Biochemist: Which surface does the binder cover? The target is universal stress protein E from Gammaproteobacteria, or possibly one domain of it, and the design is a 65-residue minibinder.

Target: MAMYQNMLVVIDPNQDDQPALRRAVYLHQRIGGKIKAFLPIYDFSYEMTTLLSPDERTAMRQGVISQRTAWIREQAKYYLEAGVPIEIKVVWHNRPFEAIIQEVIAGSHDLVLKMAHQHDRLEAVIFTPTDWHLLRKCPSPVWMVKDQPWPEAAKPWSP

Starting binder: GFKVTVLKPRPNVTVEPREDYLIFDAPPDPDQTEPAEYLVEDSEGNRWLVVVEPDGSFLVFPLRQ

A model of the two together, with the target as the first chain:
Amino acid sequence: MAMYQNMLVVIDPNQDDQPALRRAVYLHQRIGGKIKAFLPIYDFSYEMTTLLSPDERTAMRQGVISQRTAWIREQAKYYLEAGVPIEIKVVWHNRPFEAIIQEVIAGSHDLVLKMAHQHDRLEAVIFTPTDWHLLRKCPSPVWMVKDQPWPEAAKPWSP
Amino acid sequence: GFKVTVLKPRPNVTVEPREDYLIFDAPPDPDQTEPAEYLVEDSEGNRWLVVVEPDGSFLVFPLRQ
């Protein structure tokens, strides 16, 4: 069976640049396969307000999901125009790493790409307790993509 | 904690196990043509192959019995 044909990219909600998505497109260009850009979101403000009825709360969740979906589509627009097969999926889930695991299993994803946490130094990556929680439960390989683009040939180091 | 076994070393790559996390210091090395490889095991017996590419990115493969 060909490897890495069904990639799951975990989207970072806190920045427009998505190094993990860029890396998945790089793989697609070399070995083919499809990409799911996945974002679990949760907002306590929408869940805890007493000013909205249950129906209004549901509509607000769907609106946020739609807005975040459009935002991911904007980040991926040139890949999509080039024909890269990227599915965008935003889910409402209060435990993001559990949502990722559930999606890997349900979608039979054979590779997960996720941004690595870089600390104080650009060359040091910390695999946090939360990262290890994901890595213990994830049945597929995880590519921890650095936040800053390097190979060295592309950029000089500036500590 | 974590137990780390070096399978394929790289001169400038270091691994610092801590109680609940690992720190990899893996600067890119343009002279290196092969990735570094580490076997990582936690206190529950889970094992991973961690592959550090020459560009400093990390592939983490879960290992099964």
């Amino acid at each position: 069976m060909a490897m890495y044909q069904n990639m799951l990219v975990v989207i970072d909600p806190n920045q427009d640049d998505q190094p993990a998505l860029r890396r998945a497109v790089y793989l697609h260009q070399r070995i083919g396969g499809k990409i799911k850009a996945f974002l679990p979101i949760y907002d306590f403000s929408y869940e805890m307000t007493t000013l909205l009825s249950p129906d209004e709360r549901t509509a607000m969740r769907q609106g946020v999901i739609s807005q975040r979906t459009a935002w991911i589509r904007e980040q991926a627009k040139y890949y999509l125009e080039a024909g890269v097969p990227i599915e965008i999926k935003v889910v409402w889930h209060n435990r993001p790493f559990e949502a990722i695991i559930q999606e890997v299993i349900a979608g039979s994803h054979d590779l997960v790409l996720k941004m690595a946490h870089q600390h104080d130094r650009l060359e040091a990556v910390i695999f946090t307790p939360t990262d290890w929680h994901l890595l213990r439960k994830c049945p597929s390989p995880v590519w921890m993509v650095k936040d800053q683009p390097w190979p060295e040939a592309a950029k000089p180091w500036s500590p | 904690g974590f137990k780390v076994t070096v399978l394929k070393p790289r001169p400038n790559v270091t691994v610092e196990p801590r109680e609940d996390y690992l720190i990899f210091d893996a600067p890119p090395d343009p002279d290196q043509t092969e990735p570094a490889e580490y076997l990582v095991e936690d206190s529950e017996g889970n094992r991973w192959l961690v592959v550090v590419e020459p560009d400093g990115s990390f592939l983490v493969f879960p290992l099964r019995q």

Structural biologist: It covers the target's strands around Phe127 and Met144, plus the helix bearing Trp132, Leu135 and Arg136. The binder's third and sixth strands each hydrogen-bond along a target strand, backbone to backbone, with hydrophobic side chains between them and salt bridges at the edges. All structures and outcomes here are computed, and none has experimental support. Each trial swaps binder residues in the incumbent, the best design so far, and is judged against it.

Biochemist: Is Pro62Phe+Arg64Tyr tolerated without loss of affinity?

Structural biologist: No, predicted affinity falls. Pro62, on the sixth strand, rests against the target's Ser140, while loop residue Arg64 has no lasting contact. The variant cannot be placed reliably, so neither swap can be blamed individually.

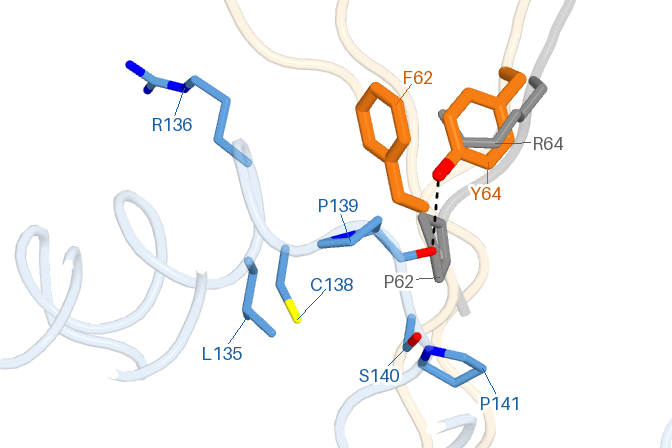
Pro62Phe+Arg64Tyr near target Pro139, Ser140 and Pro141, with old side chains gray, new ones orange and target residues blue. Here and below, any dashes link polar atoms that lie close in one sampled model; the text counts only contacts that most of the models share.

Biochemist: Is Asn46Asp likely to strengthen binding?

Structural biologist: No, it is predicted to be neutral. Asn46, on the fifth strand, only grazes the target's Arg136. Aspartate could in principle pair with that positive charge, but it forms no persistent contact. The incumbent stays.

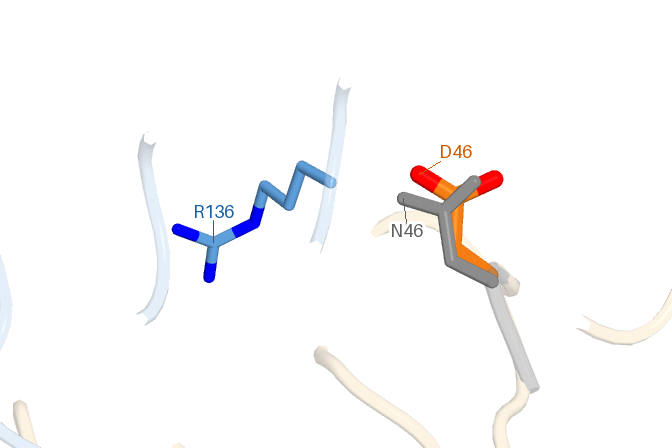
Asn46Asp beside target Arg136.

Biochemist: Does Phe58Glu leave binding unchanged?

Structural biologist: No, predicted binding goes down. Phe58, on the sixth strand, lies against the target's Val125, Phe127 and Met144, and shares a backbone hydrogen bond with Met144. Glutamate yields no dependable model of the complex, plausibly because burying a charge among these greasy residues is costly.

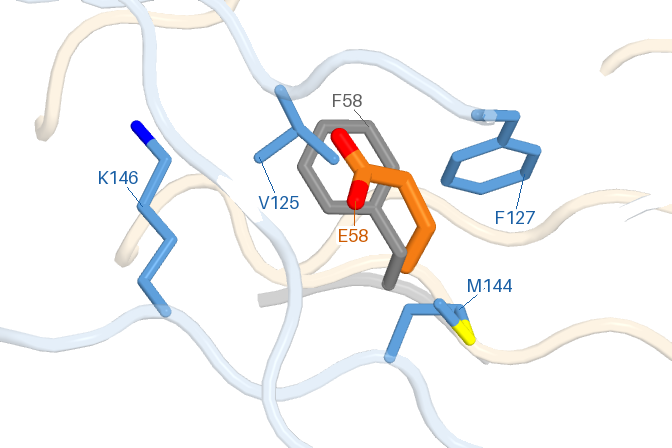
Phe58Glu with target Val125, Phe127 and Met144.

Biochemist: Does Trp48Phe make the association less stable?

Structural biologist: Yes, it is predicted to be less stable. Trp48 reaches from the fifth strand to the target's Trp132, Leu135 and Arg136, and hydrogen-bonds to the Leu135 backbone. Phenylalanine is smaller and lacks the ring NH for that bond, which may matter, though the variant's position is too uncertain to tell.

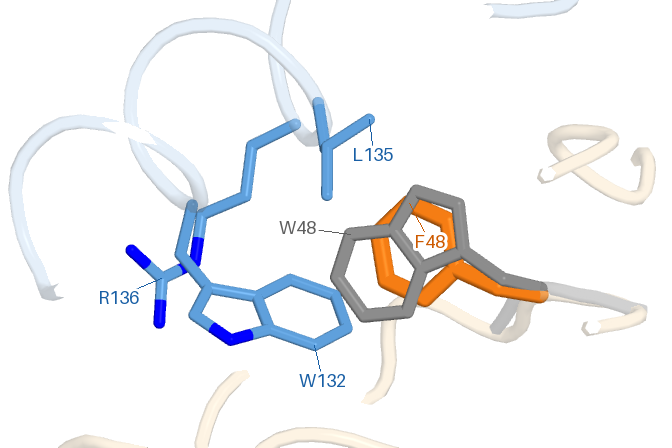
Trp48Phe with target Trp132, Leu135 and Arg136.

Biochemist: Is Phe58Ala tolerated?

Structural biologist: Yes, and predicted affinity even improves. Alanine gives up side-chain contact with the target's Val125 and Met144, but still touches Phe127 and keeps the backbone bond to Met144. Next door, the binder's Ser57 trades a hydrogen bond to target Trp143 for one to the Lys146 backbone. A small nonpolar group may let the strand settle better. This becomes the incumbent.

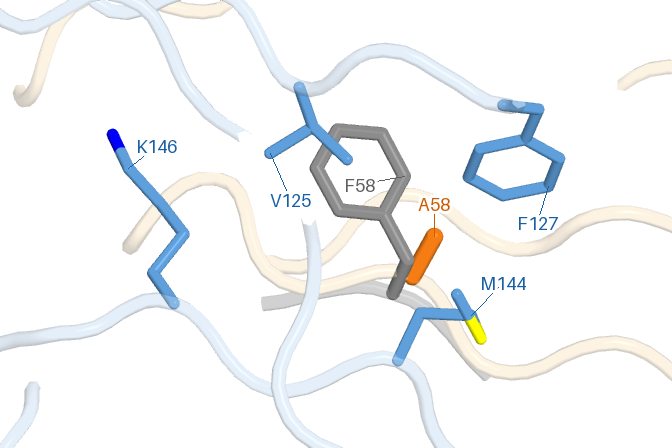
Phe58Ala with target Val125, Phe127, Met144 and Lys146.

Biochemist: Is Asp25Ser+Ala26Val likely to strengthen binding?

Structural biologist: Yes, the predictions say so. Position 25, on the third strand, only brushes the target's Glu123 and Ala124, before and after. In the incumbent, loop residue Ala26 skims target Glu123 and Lys146, whereas Val26 makes a backbone hydrogen bond with Glu123. The binder's Glu53 also gains a salt bridge to target Arg23 and contact with Trp143. Removing an acid near Glu123 might help, as might valine's preference for an extended backbone, but the trial cannot separate them. Both swaps carry forward.

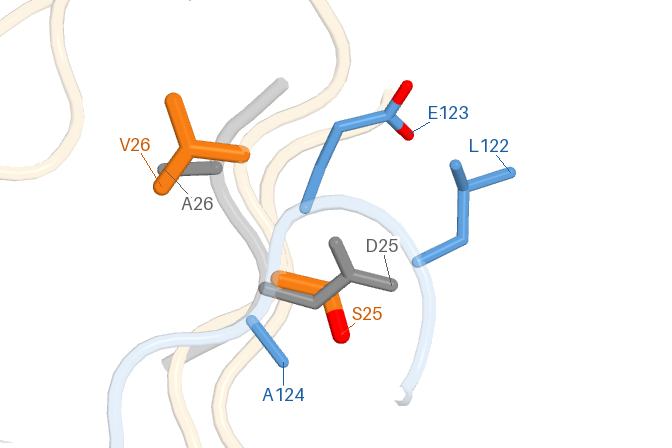
Asp25Ser+Ala26Val with target Glu123 and Ala124.

Biochemist: Does Asp55Tyr+Ala58Leu leave binding unchanged?

Structural biologist: No, computed binding drops. Loop residue Asp55 has a salt bridge to the target's Arg23 and a backbone hydrogen bond to Gln148; tyrosine loses both and leans on Pro151. Leu58 regains contact with target Val125, while the binder's Glu53 leaves Trp143. The lost charge pair, renewed bulk at 58, or both could be responsible.

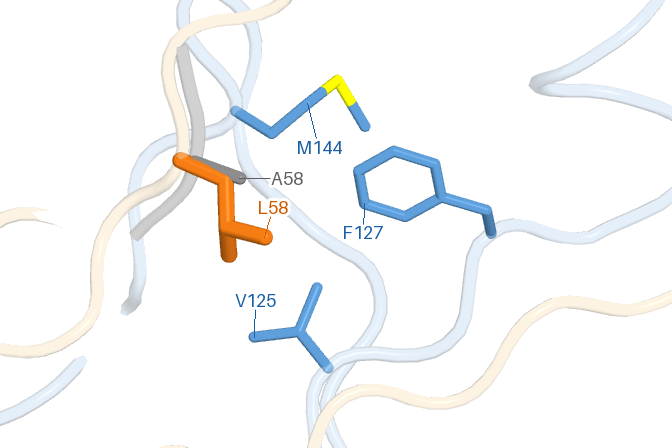
Ala58Leu with target Val125, Phe127 and Met144.

Biochemist: Does Pro28Gly+Val40Gln make the association less stable?

Structural biologist: Yes, much less stable in the prediction. Loop residue Pro28 sits against the target's Glu123, and glycine makes a backbone hydrogen bond there instead. On the fourth strand, Gln40 touches target Trp132 as valine does. The binder's Glu53 loses Arg23 and Trp143. A looser loop or a polar amide against the tryptophan could be costly, but their shares are unknown.

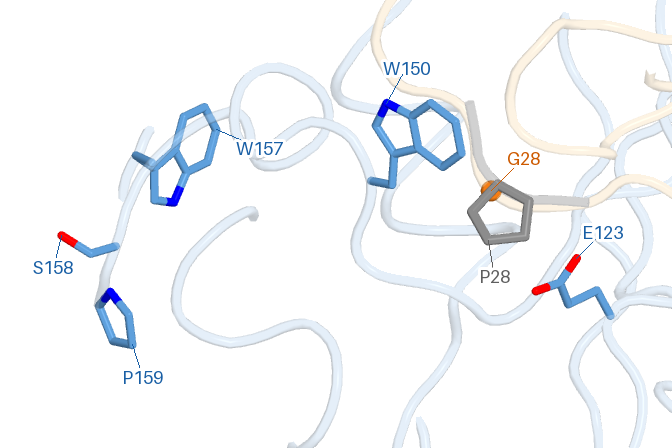
Pro28Gly with target Glu123, Trp150 and Trp157.

Biochemist: Is Gly56Ala tolerated?

Structural biologist: Yes, with predicted affinity about the same. Gly56, on the sixth strand, is only just in reach of the target's Val125 and Lys146. The added methyl meets Lys146, and the binder's Phe24 picks up Val125, but these extra contacts bring no clear gain. Glycine stays.

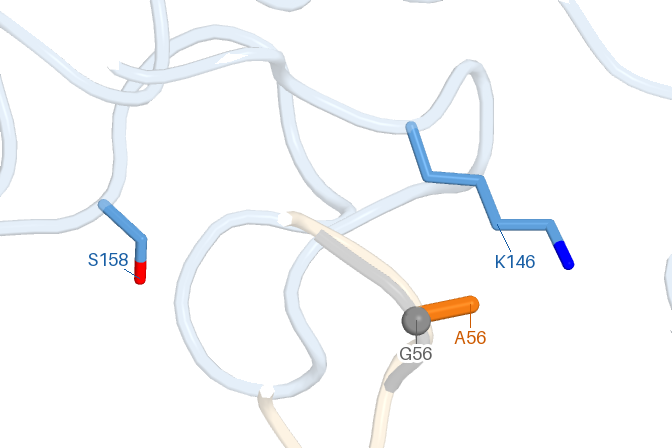
Gly56Ala with target Lys146 and Ser158.

Biochemist: Is Leu22Gly+Phe61Arg likely to strengthen binding?

Structural biologist: No, it probably weakens it, by the prediction. Leu22, on the third strand, pairs its backbone with the target's Phe127 and lays its side chain on Trp132. Glycine loses both, making a backbone hydrogen bond to Trp132 instead. Arg61, on the sixth strand, keeps phenylalanine's contact with target Pro141 and adds a hydrogen bond to Tyr4. The binder's Asp20, Val26 and Glu53 also lose contacts. Flexible glycine may loosen the strand, though arginine could contribute to the loss.

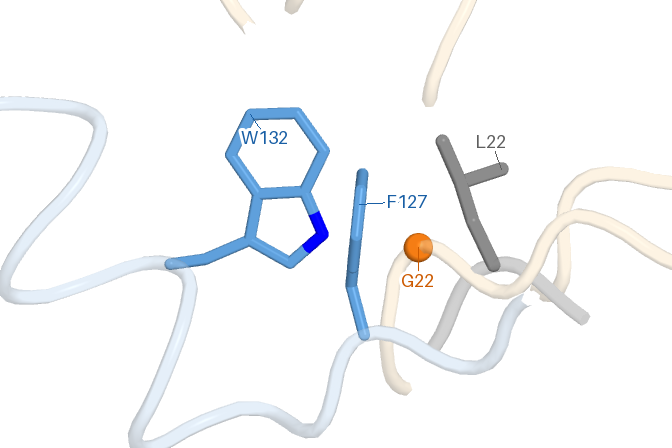
Leu22Gly with target Phe127 and Trp132.

Biochemist: Does Phe24Ile leave binding unchanged?

Structural biologist: No, predicted binding goes up. Both residues, on the third strand, pair with the backbone of target Val125 and touch Phe127. The binder's Leu22 now reaches Phe127 too, while its Ile23 loses target Ile126. Isoleucine is smaller and favors strands, so it may fit better around that ring, although the contacts explain little. This is the new incumbent.

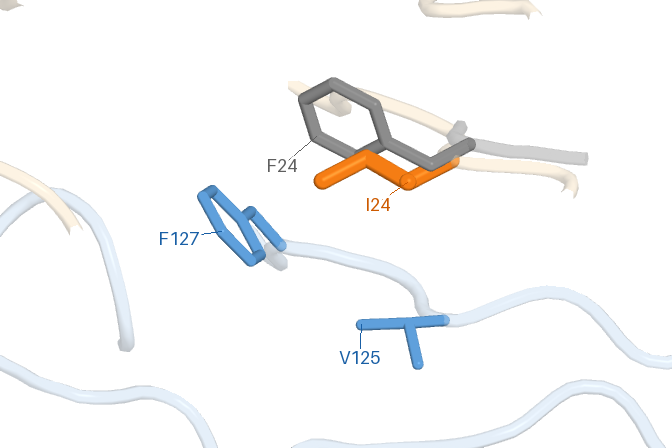
Phe24Ile with target Val125 and Phe127.

Biochemist: Does Leu22Val+Ile24Met make the association less stable?

Structural biologist: Yes, the computed loss is large. Val22 still touches the target's Trp132 and Met24 still touches Phe127, but their backbone bonds to Phe127 and Val125, respectively, disappear. Position 22 also loses its side-chain contact with Phe127, and the binder's Tyr21 leaves target Ile126. Both swaps stay hydrophobic, so shape seems to matter for strand pairing, though either could be the cause.

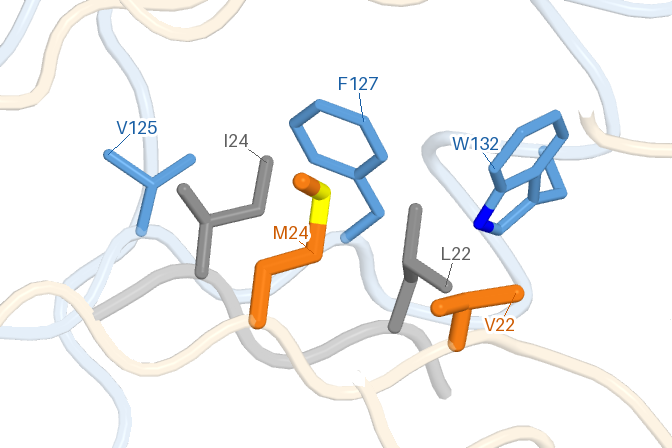
Leu22Val+Ile24Met with target Val125, Phe127 and Trp132.

Biochemist: Is Val60His tolerated?

Structural biologist: No, predicted affinity falls sharply. Val60, on the sixth strand, nestles against the target's Phe127 and Leu135 and pairs with the Val142 backbone. Histidine keeps all that and adds Met144, but the binder's Tyr21 loses target Thr128 and Pro129, and its Leu22 loses Phe127. A larger, polar ring in this hydrophobic patch probably displaces the third strand.

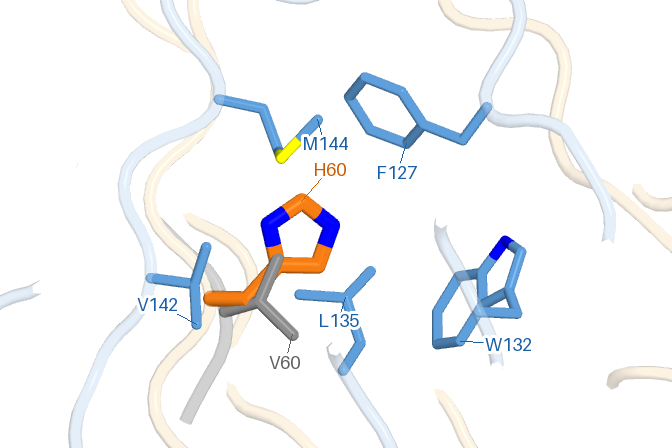
Val60His with target Phe127, Leu135, Val142 and Met144.

Biochemist: Is Tyr21Gly likely to strengthen binding?

Structural biologist: No, it is predicted to weaken it greatly. Tyr21, on the third strand, spreads across the target's Ile126, Thr128 and Pro129. Glycine leaves only glancing contact with Phe127 and Trp132, and the binder's Val40 loses Trp132. Removing the ring likely costs both buried surface and strand rigidity.

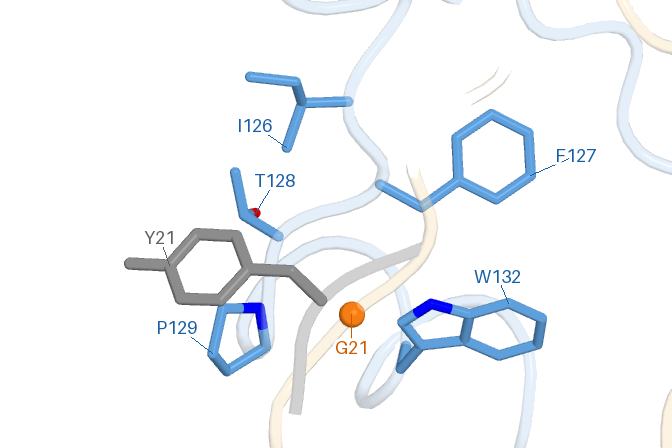
Tyr21Gly with target Ile126, Thr128 and Pro129.

Biochemist: Does Trp48Phe, applied to the present incumbent, leave binding unchanged?

Structural biologist: No, predicted binding declines again. This time the variant can be placed: phenylalanine still meets the target's Trp132, Leu135 and Arg136, but the hydrogen bond to the Leu135 backbone is gone. That suggests tryptophan supplies something an aromatic ring alone cannot.

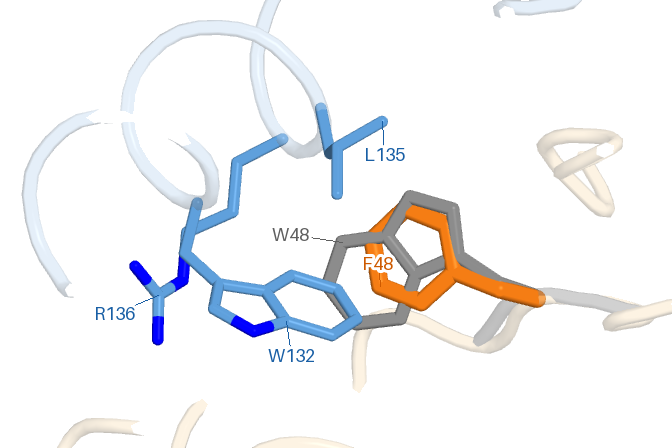
Trp48Phe with target Trp132, Leu135 and Arg136.

Biochemist: Does Ser57Pro+Leu59Asp make the association less stable?

Structural biologist: Yes, far less stable as modelled. On the sixth strand, Ser57 hydrogen-bonds to the target's Arg23 and Lys146 backbone and touches Val145, while Leu59 lies on Trp143. The variant has no trustworthy placement. Proline lacks serine's hydroxyl and disrupts strands, and aspartate puts a charge by an aromatic ring, so either could do harm.

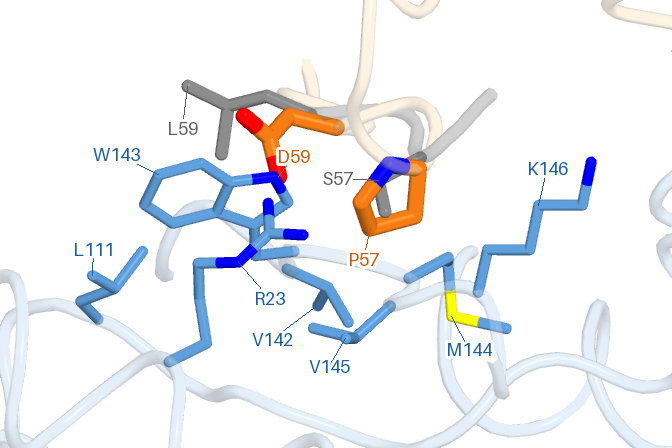
Ser57Pro+Leu59Asp laid onto the earlier design's pose, with target Arg23, Trp143, Val145 and Lys146.

Biochemist: Which design is best overall?

Structural biologist: The incumbent carrying Phe24Ile+Asp25Ser+Ala26Val+Phe58Ala. Its interface is modelled with confidence, and it is predicted to bind far better than the starting design.

Final binder: GFKVTVLKPRPNVTVEPREDYLIISVPPDPDQTEPAEYLVEDSEGNRWLVVVEPDGSALVFPLRQ

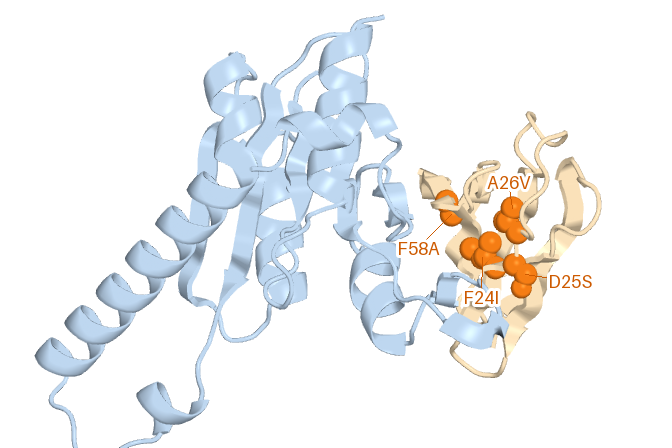
The whole final complex, with the target pale blue, the binder pale orange and side chains that differ from the start as orange spheres.

Biochemist: So what does this target want from a binder?

Structural biologist: The predictions favor backbone pairing along both target strands: binder positions 22 and 24 with Phe127 and Val125, and 58 and 60 with Met144 and Val142. Around the target's Phe127, they favor nonpolar side chains of modest size, namely Leu22, Ile24, Ala58 and Val60. At 24 and 58, a smaller one does better than phenylalanine.

Large rings suit the flanks. The binder's Tyr21 covers target Ile126, Thr128 and Pro129, and its Trp48 lies on the helix while donating a hydrogen bond to Leu135. The best design also keeps binder Phe2 and Val40 on target Trp132, Leu59 on Trp143, Asp42 paired with Arg136, and Asp55 and Ser57 on Arg23, though none of these is tested alone. Ser25 and Val26 are supported only as a pair.

The predictions disfavor charge at 58, a bulky polar ring at 60, glycine at 21 and phenylalanine at 48. Combined swaps also argue against disturbing the paired strands. Extra contacts alone are a poor guide, since a side chain can touch more of the target while its neighbors lose their grip.